# Nanobody substitutions against a Rhodospirillales sensory transduction histidine kinase

Target, a sensory transduction histidine kinase from Rhodospirillales (possibly a single domain): MVAALMDVIPHPIFFKGRDGRYLGCNSHFCQMLGYGYEEVVGKTVFEIAPSNLAQVYHEADLKLMEAGGTQCYASSVKYGDGLTRRGVFFKSVFHDKDGAPAGLVGMFYPMEFMLHVIDM

Starting nanobody binder, numbered sequentially along the chain: QVQLVESGGGLVQAEGSLRLSCLVSGDVSDIDSIGWYRQAPGKQREFVARITWNDTKIYADSVRGRFTISKDNSKKTLYLQMGSLQPEDTAVYYCRLRSDGNYWGQGTQVTVSS

Predicted complex (target, then binder):
Amino acid sequence: MVAALMDVIPHPIFFKGRDGRYLGCNSHFCQMLGYGYEEVVGKTVFEIAPSNLAQVYHEADLKLMEAGGTQCYASSVKYGDGLTRRGVFFKSVFHDKDGAPAGLVGMFYPMEFMLHVIDM
Amino acid sequence: QVQLVESGGGLVQAEGSLRLSCLVSGDVSDIDSIGWYRQAPGKQREFVARITWNDTKIYADSVRGRFTISKDNSKKTLYLQMGSLQPEDTAVYYCRLRSDGNYWGQGTQVTVSS
Repeated sequence: MVAALMDVIPHPIFFKGRDGRYLGCNSHFCQMLGYGYEEVVGKTVFEIAPSNLAQVYHEADLKLMEAGGTQCYASSVKYGDGLTRRGVFFKSVFHDKDGAPAGLVGMFYPMEFMLHVIDM
Repeated sequence: QVQLVESGGGLVQAEGSLRLSCLVSGDVSDIDSIGWYRQAPGKQREFVARITWNDTKIYADSVRGRFTISKDNSKKTLYLQMGSLQPEDTAVYYCRLRSDGNYWGQGTQVTVSS
């Protein structure tokens, strides 16, 4: 149910815990990275992304978790086809039932999609 | 030009062992991971095991404890040691290199008889 609802949004979506490990993702995220769901869940960005990009994501996540709220920044993702593409990360802190910060939810919006729309 | 060649497949009895090899040739840059996937008849290709750029080994739950992934950089060869084989391990096994591109081998057939 939840995964199917996240897939209605036609962009990669992911969740991470306080420890920086993926808690889940939608099928678009898996398709982007070229990994199956089981290859993503429980992993850190250092186990999934190239070292330089992983460092960027890690530092951004630490800042977001410390500050709270939302975060939006341009970055790049290496796709499962081996090509690196630019886009925008949108990330927000989510909280548990007791109101404590529990992790973050994020989306990647590819710049190639934006450029296609602009060129129209 | 990057090429991956699998070998070592064959017919083996249940509870048996088999070792797969994948020889990597060509110039490769920006290696993210190298690993094994498999596809049984009528099923989608599924992950088996991989070694990441920082030498972390990751296994699918279905093979953890029975399969061991390893590599020999001097021989440019990836290995999959498969033990305690069961009929459900029957599949075509593919080597995958993720780097400056996404490269697949031709596959090698593993058949486990009961």

All structures and binding outcomes here are computed predictions, not measurements.

## The CDR loops near target Lys78 and Ala49

The CDR3 mutant D100F ranks lower than the starting design. Binder Asp100 only grazes target Gly82, and with phenylalanine the complex cannot be modelled reliably. A bulky, nonpolar ring may suit this edge of the interface poorly.

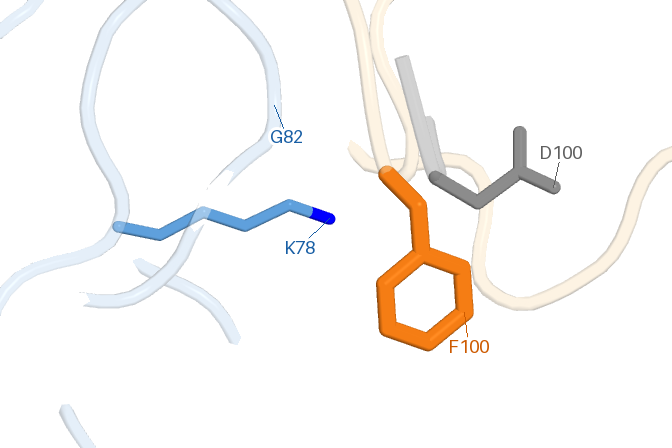
D100F overlaid on the earlier pose near target Lys78 and Gly82, with the old side chain gray, the new one orange and target residues blue. Each close-up shows one of several predicted models, with close polar atoms joined by dashes; the text follows the consensus of the predictions, so the two can differ.

Combining W53Y and N54L in CDR2 with R98M in CDR3 leaves the rank about level. Tyr53 hydrogen-bonds to the backbone of target Phe46, Ala49 and Ser51, whereas tryptophan bonds only to Ala49, and Leu54 rests against Phe46. Met98 lies against target Tyr35 and Gly80 but lacks arginine's bonds to the backbone of Leu33, Lys78 and Tyr79. Gains and losses may cancel.

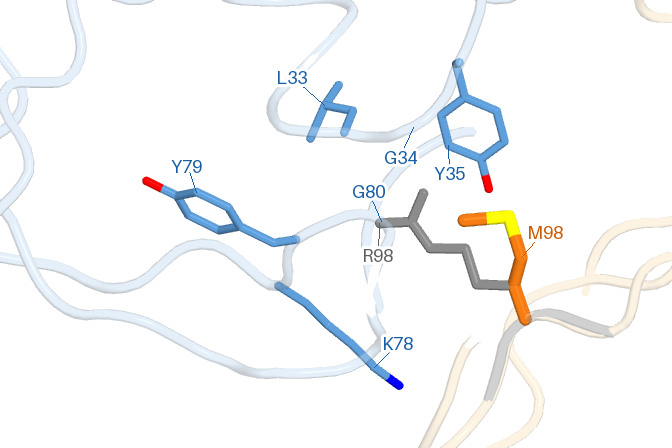
R98M with target Leu33, Tyr35, Lys78, Tyr79 and Gly80.

W53Y alone also ranks about the same as the start. Tyrosine keeps tryptophan's contact with target Ser51 but not its hydrogen bond to the Ala49 backbone, so that bond appears dispensable.

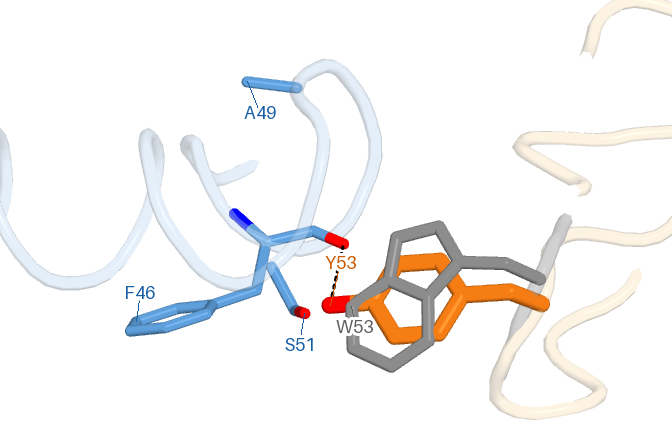
W53Y with target Phe46, Ala49 and Ser51.

Pairing D30L in CDR1 with N102K in CDR3 lowers the rank. Binder Asp30 bonds to target Lys78 through its backbone, and binder Asn102 sits against target Asp81. Although lysine could in principle pair with that acid, the mutant has no dependable placement, and neither substitution can be singled out.

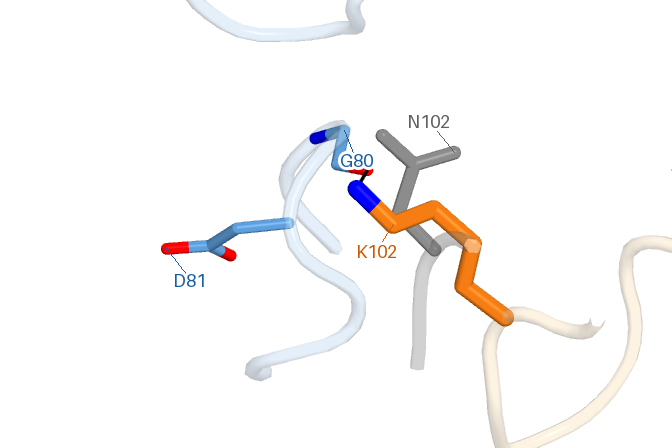
N102K with target Gly80 and Asp81.

The mutant carrying S33P in CDR1 with W53Y and N54S in CDR2 ranks higher and becomes the running best. Pro33, like serine, only brushes target Tyr35. Tyr53 now lies along target Ile48, Ala49 and Pro50, while Ser54 contacts Phe46 and forms a main-chain hydrogen bond with it. Binder Thr56 gains a bond to target Glu47, and binder Asp30 and Asp32 release Lys78, giving up a salt bridge. A closer CDR2 fit plausibly outweighs that loss.

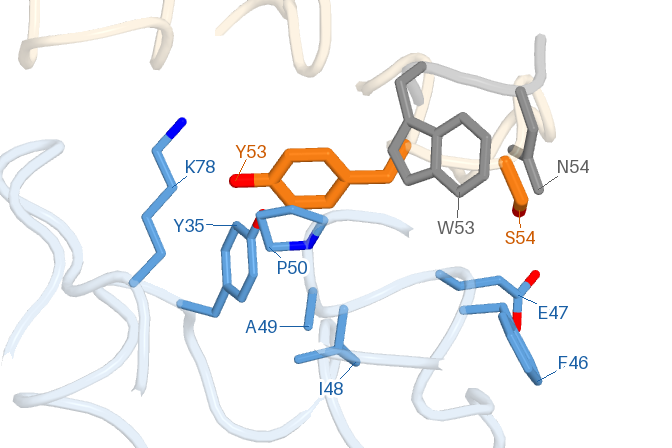
W53Y and N54S with target Phe46, Glu47, Ile48, Ala49 and Pro50.

## CDR2 at target Glu39 and the Phe46–Pro50 stretch

With R50H in CDR2 and G101K in CDR3, the design ranks far lower than the running best, and its binding mode is unresolved. Binder Arg50 lies against target Tyr35 and forms a salt bridge with helical Glu39, which the shorter, mostly neutral histidine is unlikely to preserve. Lys101 also adds bulk where glycine skims target Asp81 and Gly82, so either substitution could be responsible.

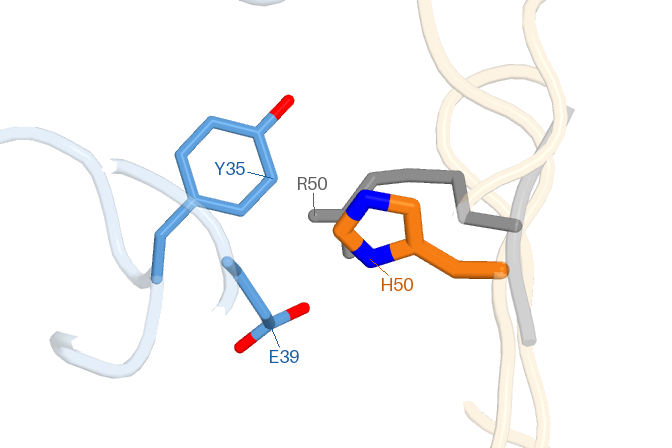
R50H with target Tyr35 and Glu39.

Y53H ranks far lower on its own. Tyrosine covers target Ile48, Ala49 and Pro50, whereas histidine yields no credible complex. Its smaller, more polar ring probably covers this largely nonpolar surface less well.

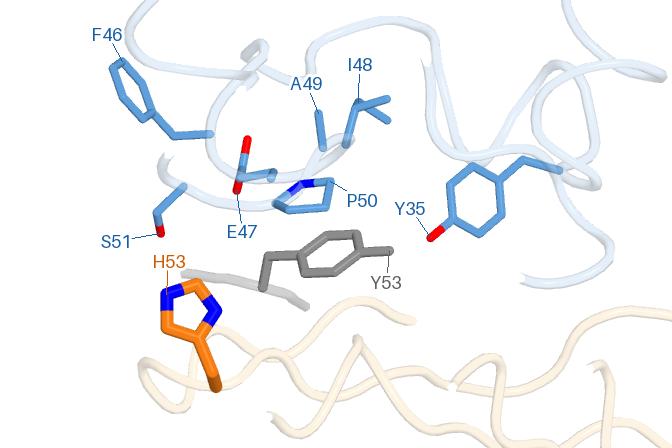
Y53H overlaid on the earlier pose, with target Phe46, Ile48, Ala49 and Pro50.

The combination of P33K, R50Y and T52K also ranks far lower, without a settled orientation. Tyr50 cannot form a salt bridge with target Glu39. Long lysines also replace compact residues near target Tyr35 and Glu47, so crowding may contribute.

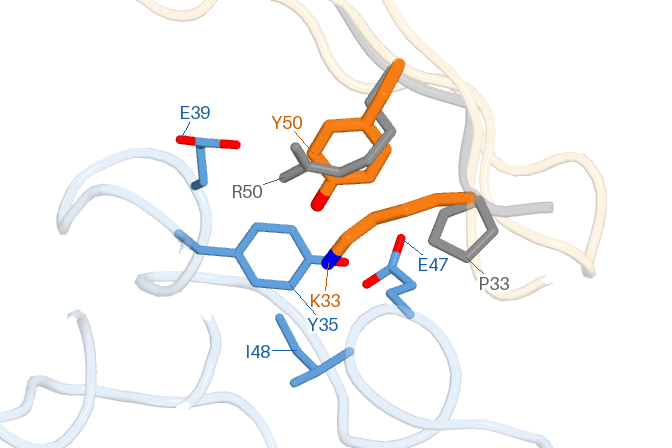
R50Y and P33K overlaid on the earlier pose, with target Tyr35, Glu39, Glu47 and Ile48.

Together, R50Y, Y53F and S99P rank far lower, and the modelled placement is again uncertain. Position 50 loses its charge and position 53 its hydroxyl. Proline also constrains the CDR3 backbone where Ser99 hydrogen-bonds to target Lys78. These effects cannot be separated.

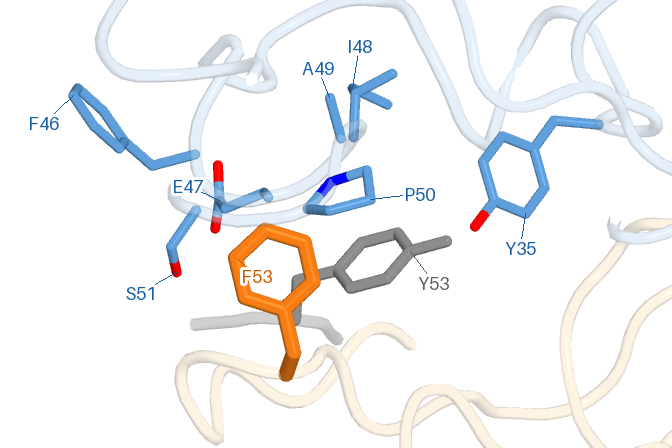
Y53F overlaid on the earlier pose, with target Ile48, Ala49, Pro50 and Ser51.

Reverting CDR2 through Y53W and S54N drops the design far below the running best. The fit of Tyr53 and Ser54 along target Phe46 to Pro50 gives way to an unreliable model. This mutant differs from the start only by Pro33, so proline alone does not appear to account for the earlier gain.

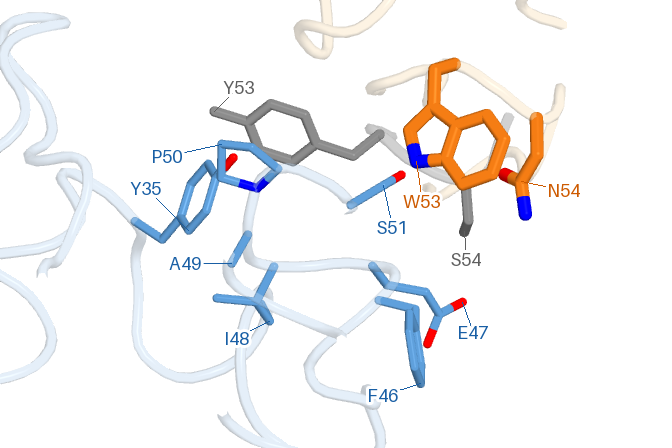
Y53W and S54N overlaid on the earlier pose, with target Phe46, Ile48, Ala49 and Pro50.

## The Tyr35 and Lys78 surface and the flanking loops

R98Q in CDR3 ranks far higher and is carried forward as the running best. Glutamine keeps arginine's hydrogen bonds to target Tyr35 and the Leu33 backbone, and still rests against Tyr35, but gives up Lys78, Tyr79 and Gly80. Elsewhere, binder Tyr53 gains a bond to Lys78, while Ser54 and Thr56 loosen their hold on target Phe46 and Glu47.

A shorter, neutral side chain may fit better between binder Arg96 and target Lys78, both positively charged. The earlier Met98 is also neutral but cannot make glutamine's hydrogen bonds, although its companion substitutions blur that comparison.

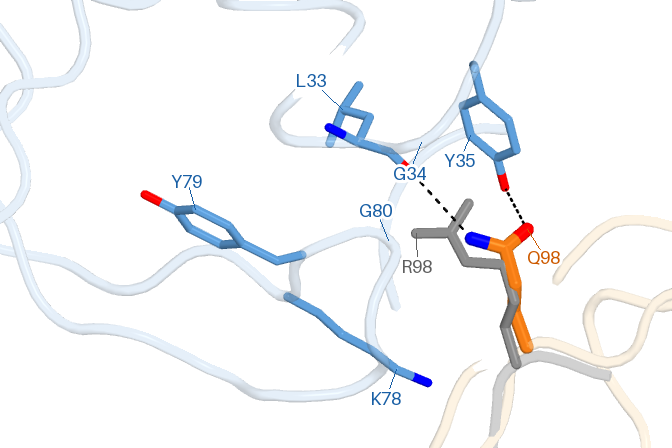
R98Q with target Leu33, Tyr35, Lys78, Tyr79 and Gly80.

Adding V28I in CDR1 and K57P in CDR2 ranks higher still, making this mutant the running best. Neither position touches the target consistently, before or after, so contacts do not explain the gain. Better internal packing or a stiffer CDR2 is possible, but neither substitution is tested alone.

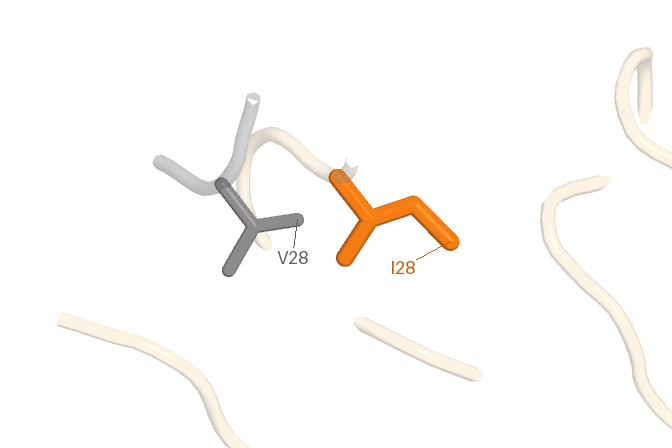
V28I with the old binder overlaid on the new pose and no target residue near enough to draw.

D100G in CDR3 ranks far lower. Aspartate lightly touches target Asp81 and Gly82, and glycine only Gly82, but the more telling change is that binder Ser99 loses its backbone hydrogen bond to target Lys78. Asp100 may hold the loop in the shape that this bond needs.

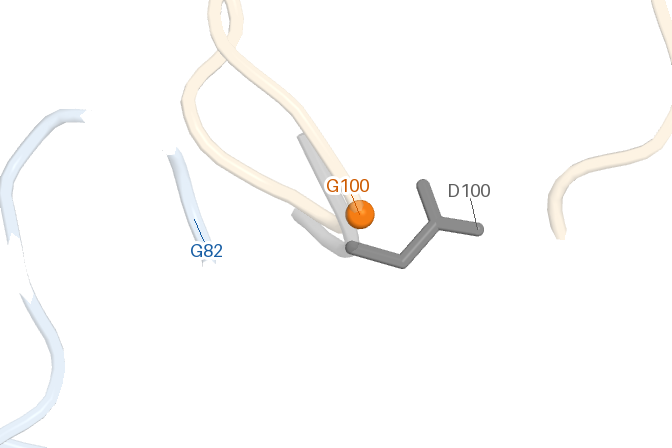
D100G with target Gly82.

For T52A in CDR2, the rank is lower. Both threonine and alanine lie against target Glu47, so the contacts offer little explanation. Threonine's hydroxyl and branched shape may support the loop or fill the space better.

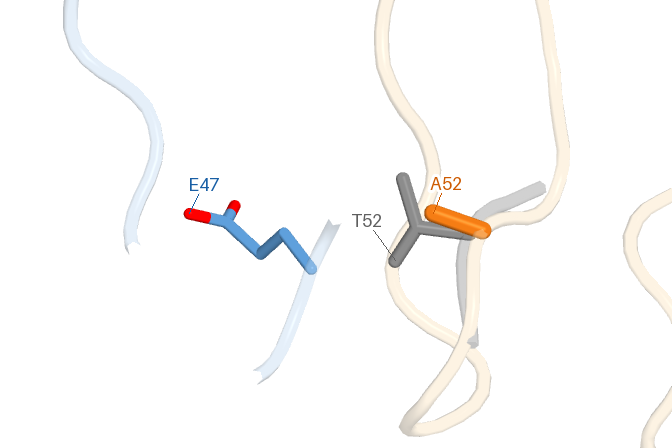
T52A with target Glu47.

The D100L mutant ranks far lower. Leucine loses even aspartate's faint target contacts, and the hydrogen bonds from binder Gln98 to target Tyr35 and from Ser99 to Lys78 disappear. Phenylalanine, glycine and leucine all lower the rank here, which suggests that aspartate's polar, charged group helps organize CDR3.

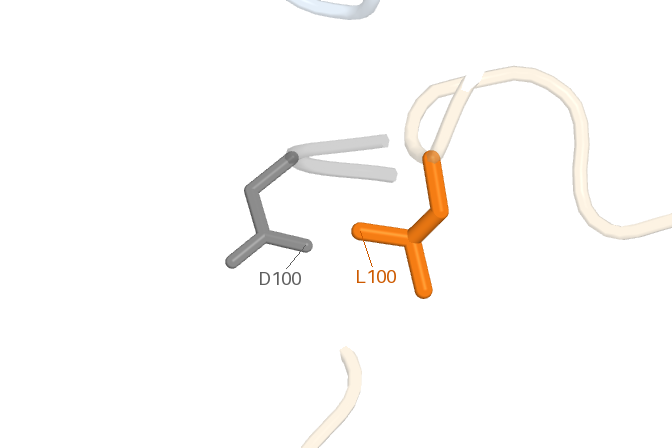
D100L with the old binder overlaid on the new pose and no target residue near enough to draw.

As a single substitution, Y53W ranks lower. Tryptophan keeps the contacts with target Ile48, Ala49 and Pro50, adds a bond to the Ile48 backbone and reaches Lys78, but leaves Glu47. The two rings rank alike in the starting design, so the preference for tyrosine seems to depend on the surrounding substitutions.

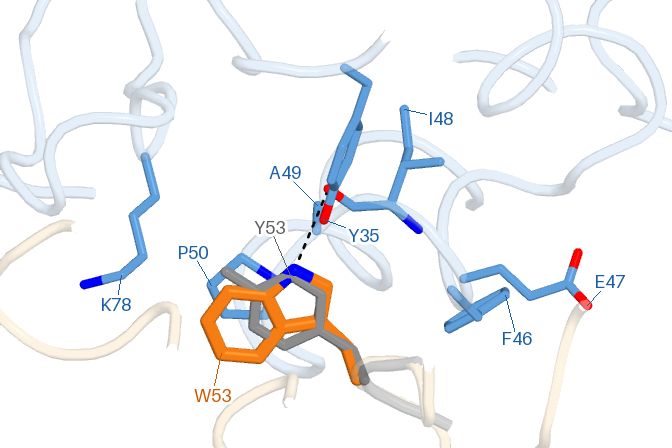
Y53W with target Glu47, Ile48, Ala49, Pro50 and Lys78.

R96Q in CDR3 ranks far lower. Binder Arg96 hydrogen-bonds to the backbone of target Gly34, and with glutamine no trustworthy complex emerges. The exchange favored at position 98 probably sacrifices needed reach or charge here.

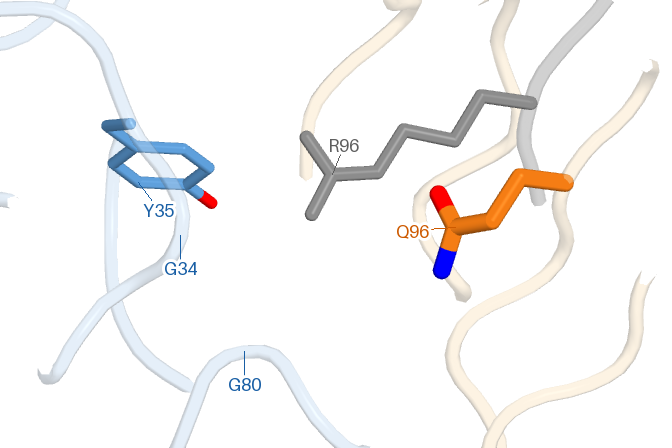
R96Q with target Gly34, Tyr35 and Gly80.

## The complete interface

The best design overall carries V28I, S33P, W53Y, N54S, K57P and R98Q. It ranks far higher than the start, and its interface is predicted with confidence.

Final sequence: QVQLVESGGGLVQAEGSLRLSCLVSGDISDIDPIGWYRQAPGKQREFVARITYSDTPIYADSVRGRFTISKDNSKKTLYLQMGSLQPEDTAVYYCRLQSDGNYWGQGTQVTVSS

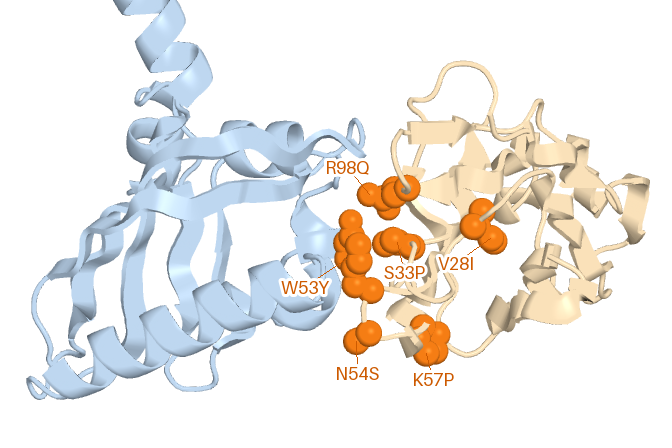
The final complex, with the target pale blue, the binder pale orange and side chains that differ from the start as orange spheres.

The predictions favor a binder that surrounds target Glu39 with a salt bridge from Arg50, a hydrogen bond from framework Tyr37 and packing from Phe47, while Ile58 meets target Lys43. Of these, only Arg50 is varied, always alongside other substitutions and always with a lower rank.

Along target Glu47 to Pro50, they favor threonine at binder position 52 and tyrosine at 53, with a small serine at 54. In CDR3, they favor long, charged Arg96 for the Gly34 backbone and shorter, neutral, polar Gln98 for Tyr35. The Ser99 backbone bonds to target Lys78, apparently supported by Asp100, and Asn102 rests against Asp81. Ile28 and Pro57 are favored as a pair, away from the contact surface.

The predictions disfavor removing either Arg50 or Arg96, trimming Thr52 to alanine, placing histidine or tryptophan at 53 in the final loop, and replacing Asp100 with glycine or a hydrophobic residue.